Student: The target is a family 2 glycosyl transferase from Planctomycetota: MTPIADLHYAIIVPAWNEEAIIAQTVGQLRTIAENLGRPYELIVVDDASSDRTAEYAVAAGARVVRVEKRQIAAVRNAGGHASTAPYLIFVDADTWLPETVLRHALLELDRGAVGGGSRVAFDGRGGPLSEAFFEAFKVLWYAQELAAGCFIFMRRDAFIALKGFDEQWFAGEEFWMSKALKARGRFAFLSEEVVSSARKQRAGTGPRMMLTLLALTVWFAIGRRKPLQSREKLAFWYDGKREGKPIDLG

The starting nanobody, numbered sequentially, is: QVQLQESGGGLVQPGGSLRLSCTASESISSFIFVGWYRQISGKERELVARIKLRSGSTDYSDSVKGRFTITRDNTKNTVYLQMNSLKRGDTAVYYCNALKRTEGGYQQIWGQGTQVTVSS

Modelled complex:
Amino acid sequence: MTPIADLHYAIIVPAWNEEAIIAQTVGQLRTIAENLGRPYELIVVDDASSDRTAEYAVAAGARVVRVEKRQIAAVRNAGGHASTAPYLIFVDADTWLPETVLRHALLELDRGAVGGGSRVAFDGRGGPLSEAFFEAFKVLWYAQELAAGCFIFMRRDAFIALKGFDEQWFAGEEFWMSKALKARGRFAFLSEEVVSSARKQRAGTGPRMMLTLLALTVWFAIGRRKPLQSREKLAFWYDGKREGKPIDLG
Amino acid sequence: QVQLQESGGGLVQPGGSLRLSCTASESISSFIFVGWYRQISGKERELVARIKLRSGSTDYSDSVKGRFTITRDNTKNTVYLQMNSLKRGDTAVYYCNALKRTEGGYQQIWGQGTQVTVSS
Repeated sequence: MTPIADLHYAIIVPAWNEEAIIAQTVGQLRTIAENLGRPYELIVVDDASSDRTAEYAVAAGARVVRVEKRQIAAVRNAGGHASTAPYLIFVDADTWLPETVLRHALLELDRGAVGGGSRVAFDGRGGPLSEAFFEAFKVLWYAQELAAGCFIFMRRDAFIALKGFDEQWFAGEEFWMSKALKARGRFAFLSEEVVSSARKQRAGTGPRMMLTLLALTVWFAIGRRKPLQSREKLAFWYDGKREGKPIDLG
Repeated sequence: QVQLQESGGGLVQPGGSLRLSCTASESISSFIFVGWYRQISGKERELVARIKLRSGSTDYSDSVKGRFTITRDNTKNTVYLQMNSLKRGDTAVYYCNALKRTEGGYQQIWGQGTQVTVSS
């Protein structure tokens, strides 16, 4: 009988309408985690998907947590609270995570890192303009050693102490989490890359999304101005973030 | 099934050179990257060098920078690793590795490995 309380880490995958890829993502994550040989759990956080995302995730061997948040920070938080593992590995459904990157992330956590992230290679699905934008945007992230939302890891005790990702932020939540982790201890920014698509998760409607990200970057760089917390200024971002239609809540 | 075939390994003296080749069974222009990992006896597999096929950008581990060069020939579906100034510590099995985009996500492909031995 395997003890139920000996988990070393949890892999947390937020998902909304990812039926086309979620089974392969879960299967690949299970394969690399099994190769590492450390006790783990794999949690898919299903944000009220309207397709067969949750069904396919269960069939592939993930534990599914269903929520209805419509906000990525809240979805990730639900996943982090659903586990008692001492290390939390957040990875998006459209991200390829190499075994060596997962191994290195766990090693850094073992060595006392409070959290970390890695570089990102884009797979070209976003088109040349979108890719050029994200390559330039990555320069800002790498210069500040900020984790990308598609892959970020941390100690659970730091996650709890920080009260998770700040749900008051409708964009840039991973930047603030990276800064908060850096204030608590060593942040391990890995030189290896994960591979991800920009199309479904961030780019949305192309030029408008790019302008929004540039504007958010400027607002972030000038500090305490709180336009990043304004629902009105970010409505375009959340309305188009998932390529789906927003639910009209009145 | 995509296959990767390594060649060019062997025995070489310290300070010598070898060139490894990795040939894919299909066009590499559609791959995200092709690269080389090595496994030194008793240690975990580690990245040596990688080339992203869309941009041509390369990454090297610190232990091989300045000594190893990765290049590609898309017409032969082949990636090369030129290894110069070899040291005893470079003795390992070298594996070709690639990432290909598929309709359902990504597929990682490994070669069978080729032995490189640096010995006097």

All structures and binding effects here are computed, and would take experiments to confirm.

What do the replacements R54L and R101G do?

Tutor: This candidate scores far below the starting design, our baseline. It removes binder Arg54's salt bridge to target Glu131 and binder Arg101's packing against target Asp123 and Arg125. No reliable binding arrangement emerges, and either loss could be responsible.

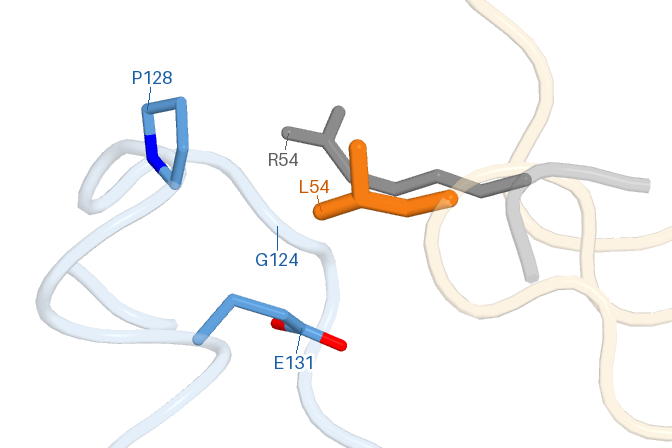
R54L near target Glu131, with the old side chain gray, the new one orange and target residues blue. Each close-up shows one of several predicted models, with close polar atoms joined by dashes; some don't hold up in repeat predictions, and the text doesn't count them.

Student: What about R54M, G105F and Y106W?

Tutor: Predicted affinity decreases sharply. Binder Tyr106 lies against target Trp96, Asp123 and Val195 and hydrogen-bonds to Asp123, while the backbone at binder positions 105 and 106 bonds to target Gln24. Larger rings may not fit this stretch of CDR3, though their placement is uncertain.

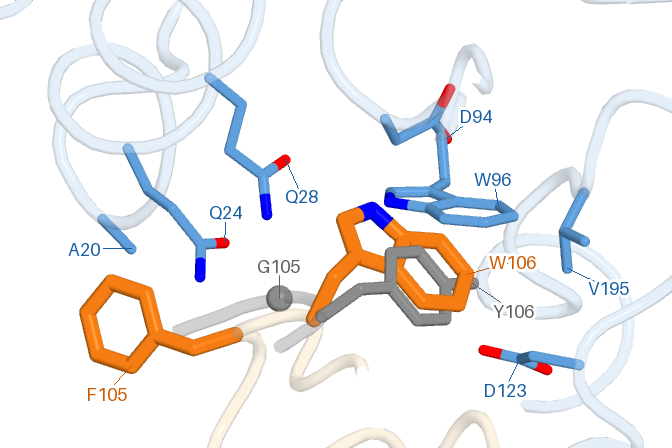
Y106W and G105F, with target Gln24, Trp96 and Asp123.

Student: And K52Y, Y106F and Q108R?

Tutor: The candidate is predicted to bind much more weakly, with no dependable pose. Binder Lys52 gives up its salt bridge to target Glu193, phenylalanine lacks the hydroxyl for bonding to target Asp123, and arginine brings positive charge where binder Gln108 meets target Trp96.

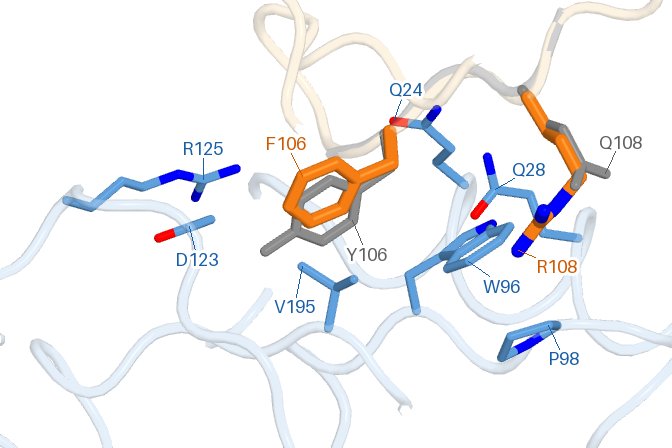
Y106F and Q108R overlaid on the baseline pose, near target Trp96 and Asp123.

Student: How do L99F, R101P and Y106F fare?

Tutor: They are predicted to be strongly deleterious. Binder Leu99 rests against target Trp96 and Val195. Phenylalanine might crowd that spot and proline might distort the loop, but the modelled complex is too uncertain to tell.

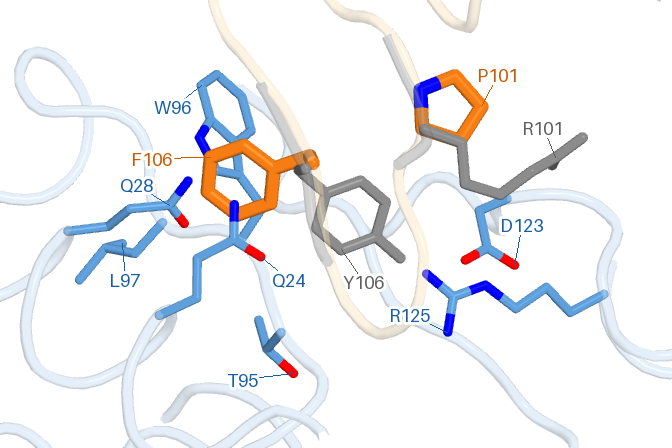
Y106F and R101P overlaid on the baseline pose, near target Trp96, Asp123 and Arg125.

Student: What happens with T102K, Y106F and Q108R?

Tutor: This scores far below the baseline and has no convincing placement. Binder Thr102 only grazes target Gln24. The missing tyrosine hydroxyl is a recurring suspect, although it always comes with other replacements.

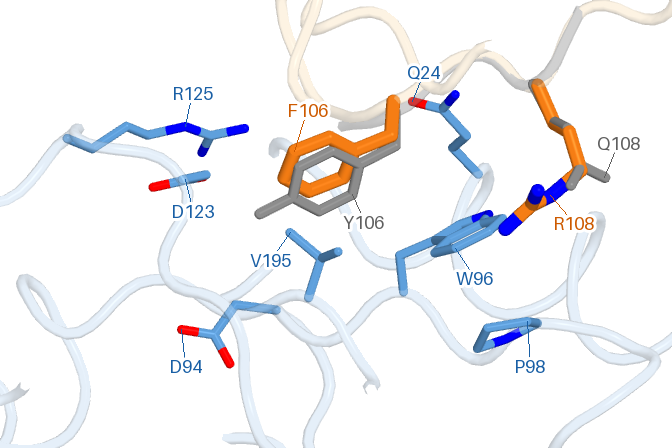
Y106F and Q108R superimposed on the baseline pose, with target Gln24, Trp96 and Asp123.

Student: What about K100R and G104A?

Tutor: Predicted affinity increases, and this becomes the baseline. Binder position 100 has no lasting target contact with either side chain, and Ala104, like the glycine, just brushes target Ala20, Ile21 and Gln24. Binder Tyr106 gains packing against target Thr95, while binder Gly105 loses its backbone bond to target Gln24. Alanine may steady the loop, but direct contacts don't explain the gain.

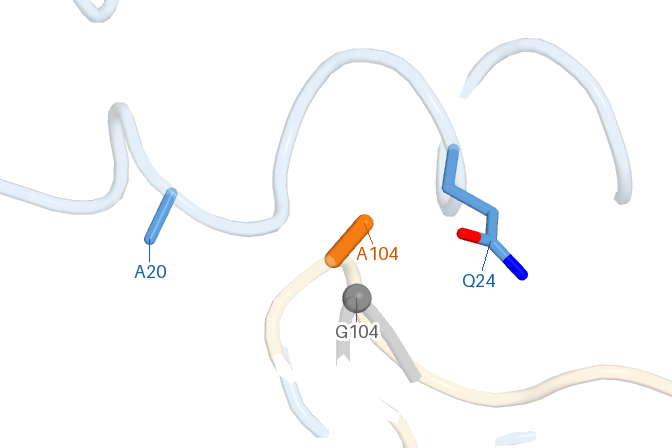
G104A beside target Ala20 and Gln24.

Student: And R101V with Y106R?

Tutor: The pair is predicted to bind far more weakly. In this baseline, binder Arg101 forms a salt bridge with target Asp123, and binder Tyr106 hydrogen-bonds to that aspartate and to the backbone of target Ser196 and Ser197. Disturbing both may be why no clear pose emerges.

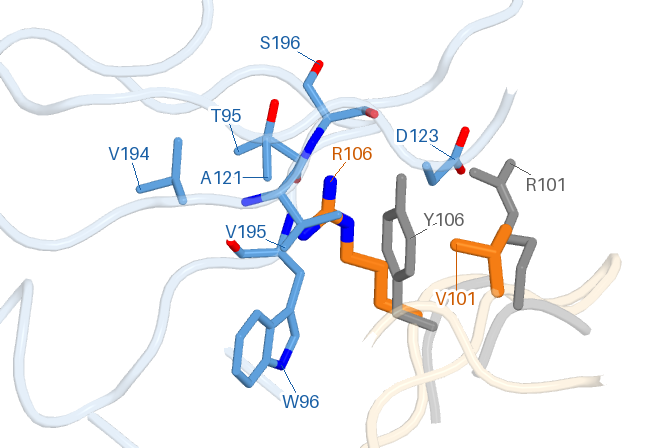
Y106R and R101V overlaid on the baseline pose, near target Trp96, Asp123 and Ser196.

Student: What do L53I, S55K and Q108E do?

Tutor: They are predicted to be beneficial, and all are carried forward. Binder Lys55 reaches target Glu131 for a salt bridge, where serine had no stable contact. Binder Glu108 lies against target Trp96 as glutamine did, and binder position 53 still has no steady partner. Binder Arg54 also regains its bridge to target Glu131, and binder Arg101 gains a hydrogen bond to target Ser197. Charge pairing is a plausible cause, though no replacement is isolated.

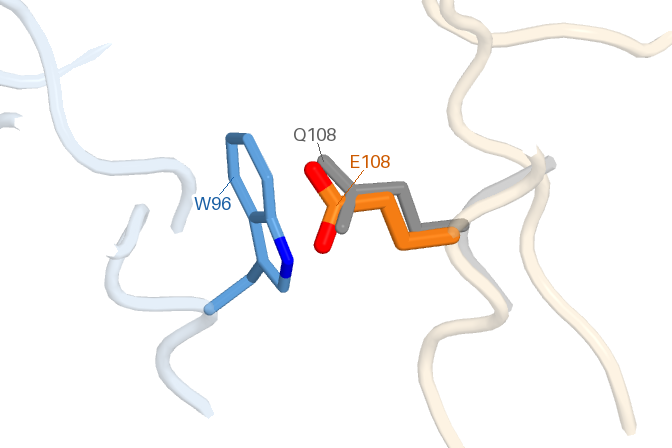
Q108E beside target Trp96.

Student: How about K52V, L99E and Y106D?

Tutor: Predicted affinity decreases steeply, and the pose is unresolved. Valine cannot keep the bridge to target Glu193, and carboxylates probably suit the hydrophobic patch at target Trp96 and Val195 poorly, since burying charge is costly.

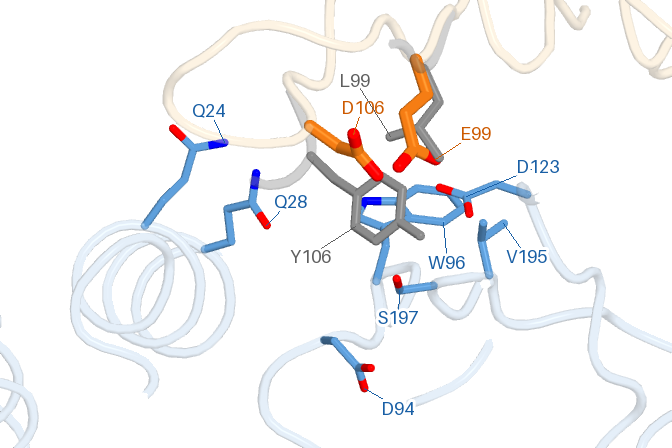
Y106D and L99E overlaid on the baseline pose, near target Trp96, Asp123 and Val195.

Student: And F33Y with Y106T?

Tutor: That scores far below the baseline, without a trustworthy pose. Binder Phe33 and Tyr106 both touch target Trp96. Threonine is probably too short to span the tyrosine's contacts; the effect of the added hydroxyl at binder position 33 cannot be separated.

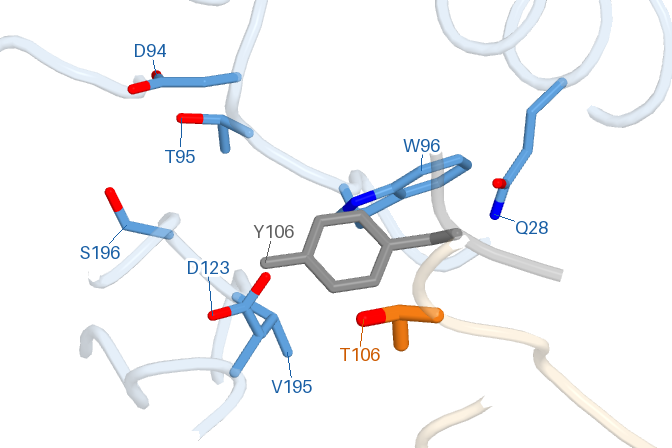
Y106T among target Thr95, Trp96, Asp123 and Val195.

Student: What comes of G105S, Y106S and E108Y?

Tutor: Much weaker binding is predicted. Binder Gly105, which bonds to target Gln24 again in this baseline, may need glycine's flexibility. A ring at binder position 108, beside target Trp96, apparently cannot make up for the one removed at 106, though the new geometry is unclear.

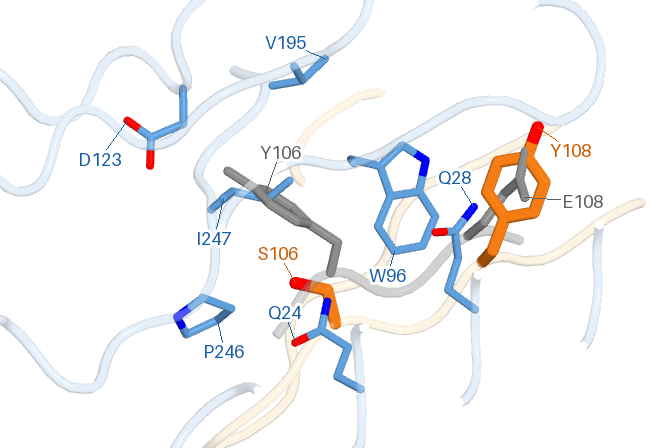
Y106S and E108Y, with target Gln24, Trp96 and Asp123.

Student: What about F33V and R50W?

Tutor: They are predicted to be highly deleterious. Binder Trp50 settles against target Pro98 and Glu193, whereas arginine only skimmed target Trp96. But binder Val33 loses phenylalanine's hold on that tryptophan. Binder Tyr106 also loses its contacts with target Gln28 and Thr95, and binder Arg101 its bond to target Ser197. The new packing seems not to repay those losses.

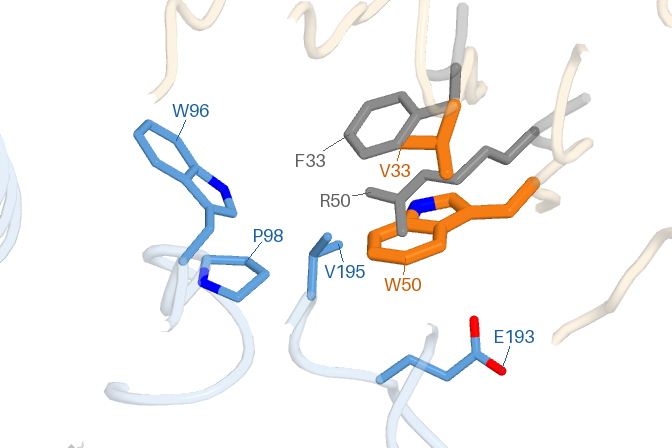
R50W and F33V, with target Trp96, Pro98 and Glu193.

Student: And A104S with E108R?

Tutor: Predicted affinity decreases greatly, leaving no reliable pose. Binder Ala104 has only glancing contact around target Gln24, so the charge reversal beside target Trp96 is a tempting explanation, but the contacts don't settle it.

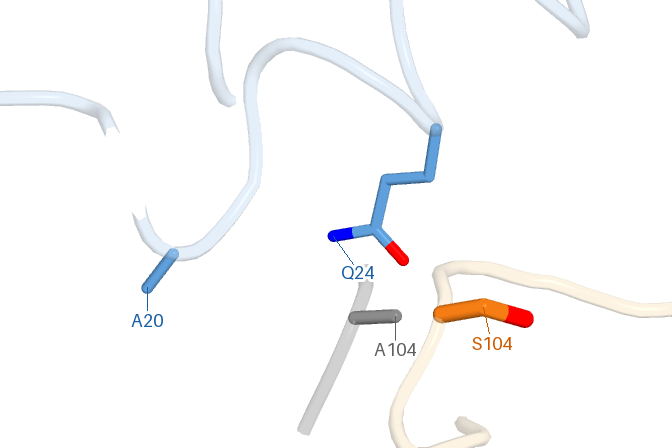
A104S beside target Ala20 and Gln24.

Student: How do K55Y, R101Y and Y106M compare?

Tutor: They score far below the baseline. Binder Tyr55 touches target Glu131 without a salt bridge, and binder Tyr101 trades target Asp123 and Ser197 for Arg125 and Arg202. Binder Met106 keeps the backbone bonds to target Gln24 and Gln28 and the packing against Trp96 and Val195, but loses tyrosine's side-chain hydrogen bonds. This suggests that packing alone is insufficient here.

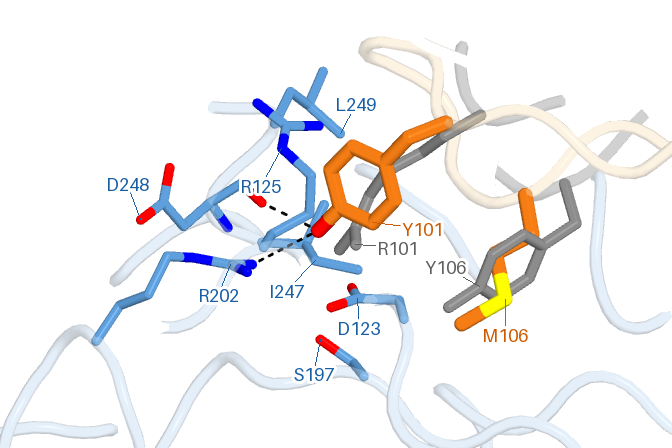
Y106M and R101Y, with target Asp123, Arg125, Ser197 and Arg202.

Student: What about R54W, T102R and E108D?

Tutor: The candidate is predicted to bind much more weakly. Binder Trp54 lies along target Phe122, Asp123 and Gly124, and neither it nor binder Lys55 bridges to target Glu131. Binder Arg102 makes only faint contact, and binder Asp108 still meets target Trp96. The lost charge pairing may matter, as may lost hydrogen bonds to target Gln28 and Ser197.

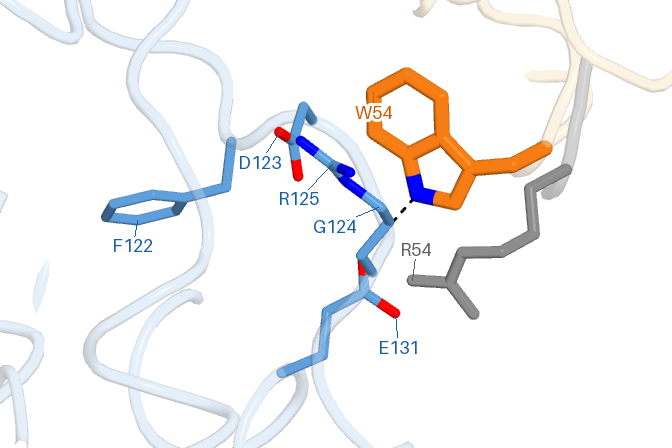
R54W, with target Phe122, Asp123, Gly124 and Glu131.

Student: And L99N, A104D and E108Y?

Tutor: A large decrease in affinity is predicted, with no well-defined complex. Polar asparagine is probably a poor substitute for binder Leu99 against target Trp96 and Val195, though the other replacements may contribute.

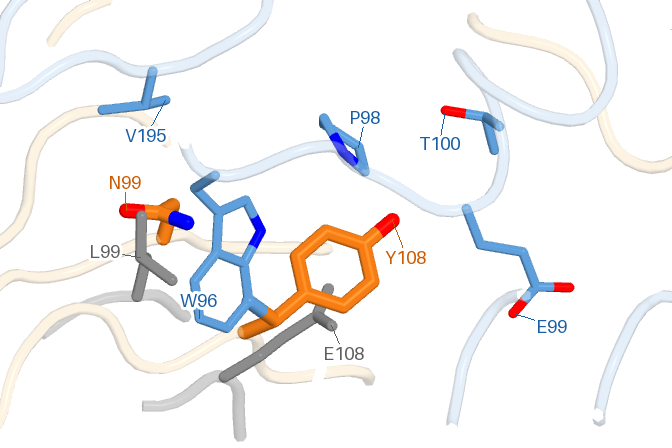
E108Y and L99N, with target Trp96, Pro98 and Val195.

Student: What do A104L, G105T and Y106I do?

Tutor: They are predicted to be strongly deleterious. Branched side chains may strain the binder loop beside target Gln24, and isoleucine cannot supply tyrosine's hydrogen bond to target Asp123. Without a credible pose, that remains inference.

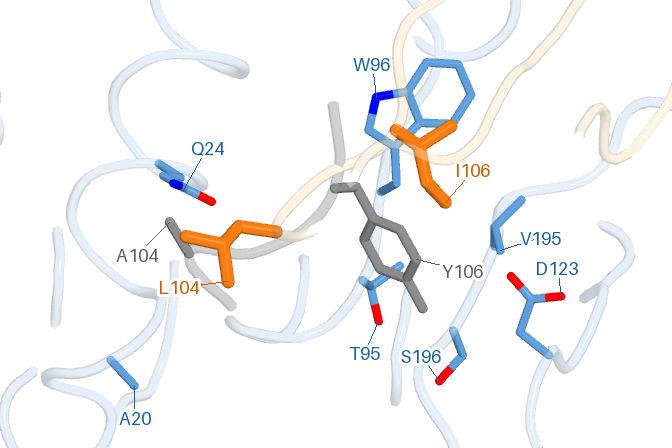
Y106I and A104L, with target Gln24, Trp96 and Asp123.

Student: Which design comes out best overall?

Tutor: The one carrying L53I, S55K, K100R, G104A and Q108E. It scores far above the start, with moderate confidence in its predicted interface: QVQLQESGGGLVQPGGSLRLSCTASESISSFIFVGWYRQISGKERELVARIKIRKGSTDYSDSVKGRFTITRDNTKNTVYLQMNSLKRGDTAVYYCNALRRTEAGYQEIWGQGTQVTVSS

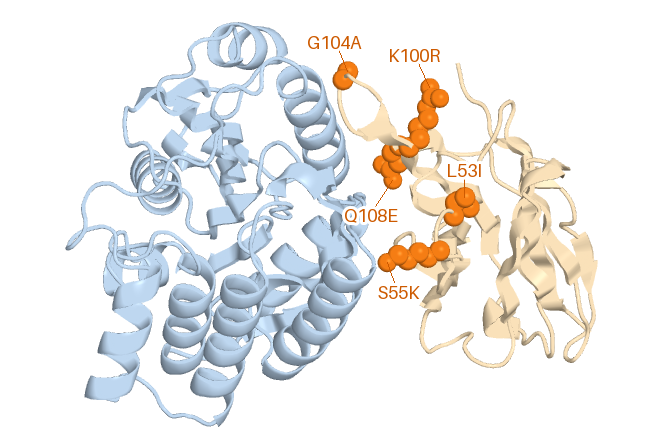
The final complex, with the target pale blue, the binder pale orange and side chains that differ from the start as orange spheres.

Student: So what does this target want from a binder?

Tutor: The predictions favor hydrophobic cover for target Trp96 and Val195, supplied by binder Ile32, Phe33, Leu99 and Tyr106, with Glu108 alongside. Tyrosine at 106 appears especially suitable because it combines ring packing with hydrogen bonding. Every candidate replacing it scores far lower, although none replaces it alone.

Around that patch, they favor complementary charges: binder Lys52 for target Glu193, binder Arg54 and Lys55 for target Glu131, binder Arg101 for target Asp123, and binder Glu44 for target Arg103. They also favor small residues at binder positions 104 and 105, beside target Gln24.

Judging from combined replacements, they disfavor polar residues at binder position 99, a smaller side chain at 33, arginine or tyrosine at 108, and exchanging salt bridges for bulky rings.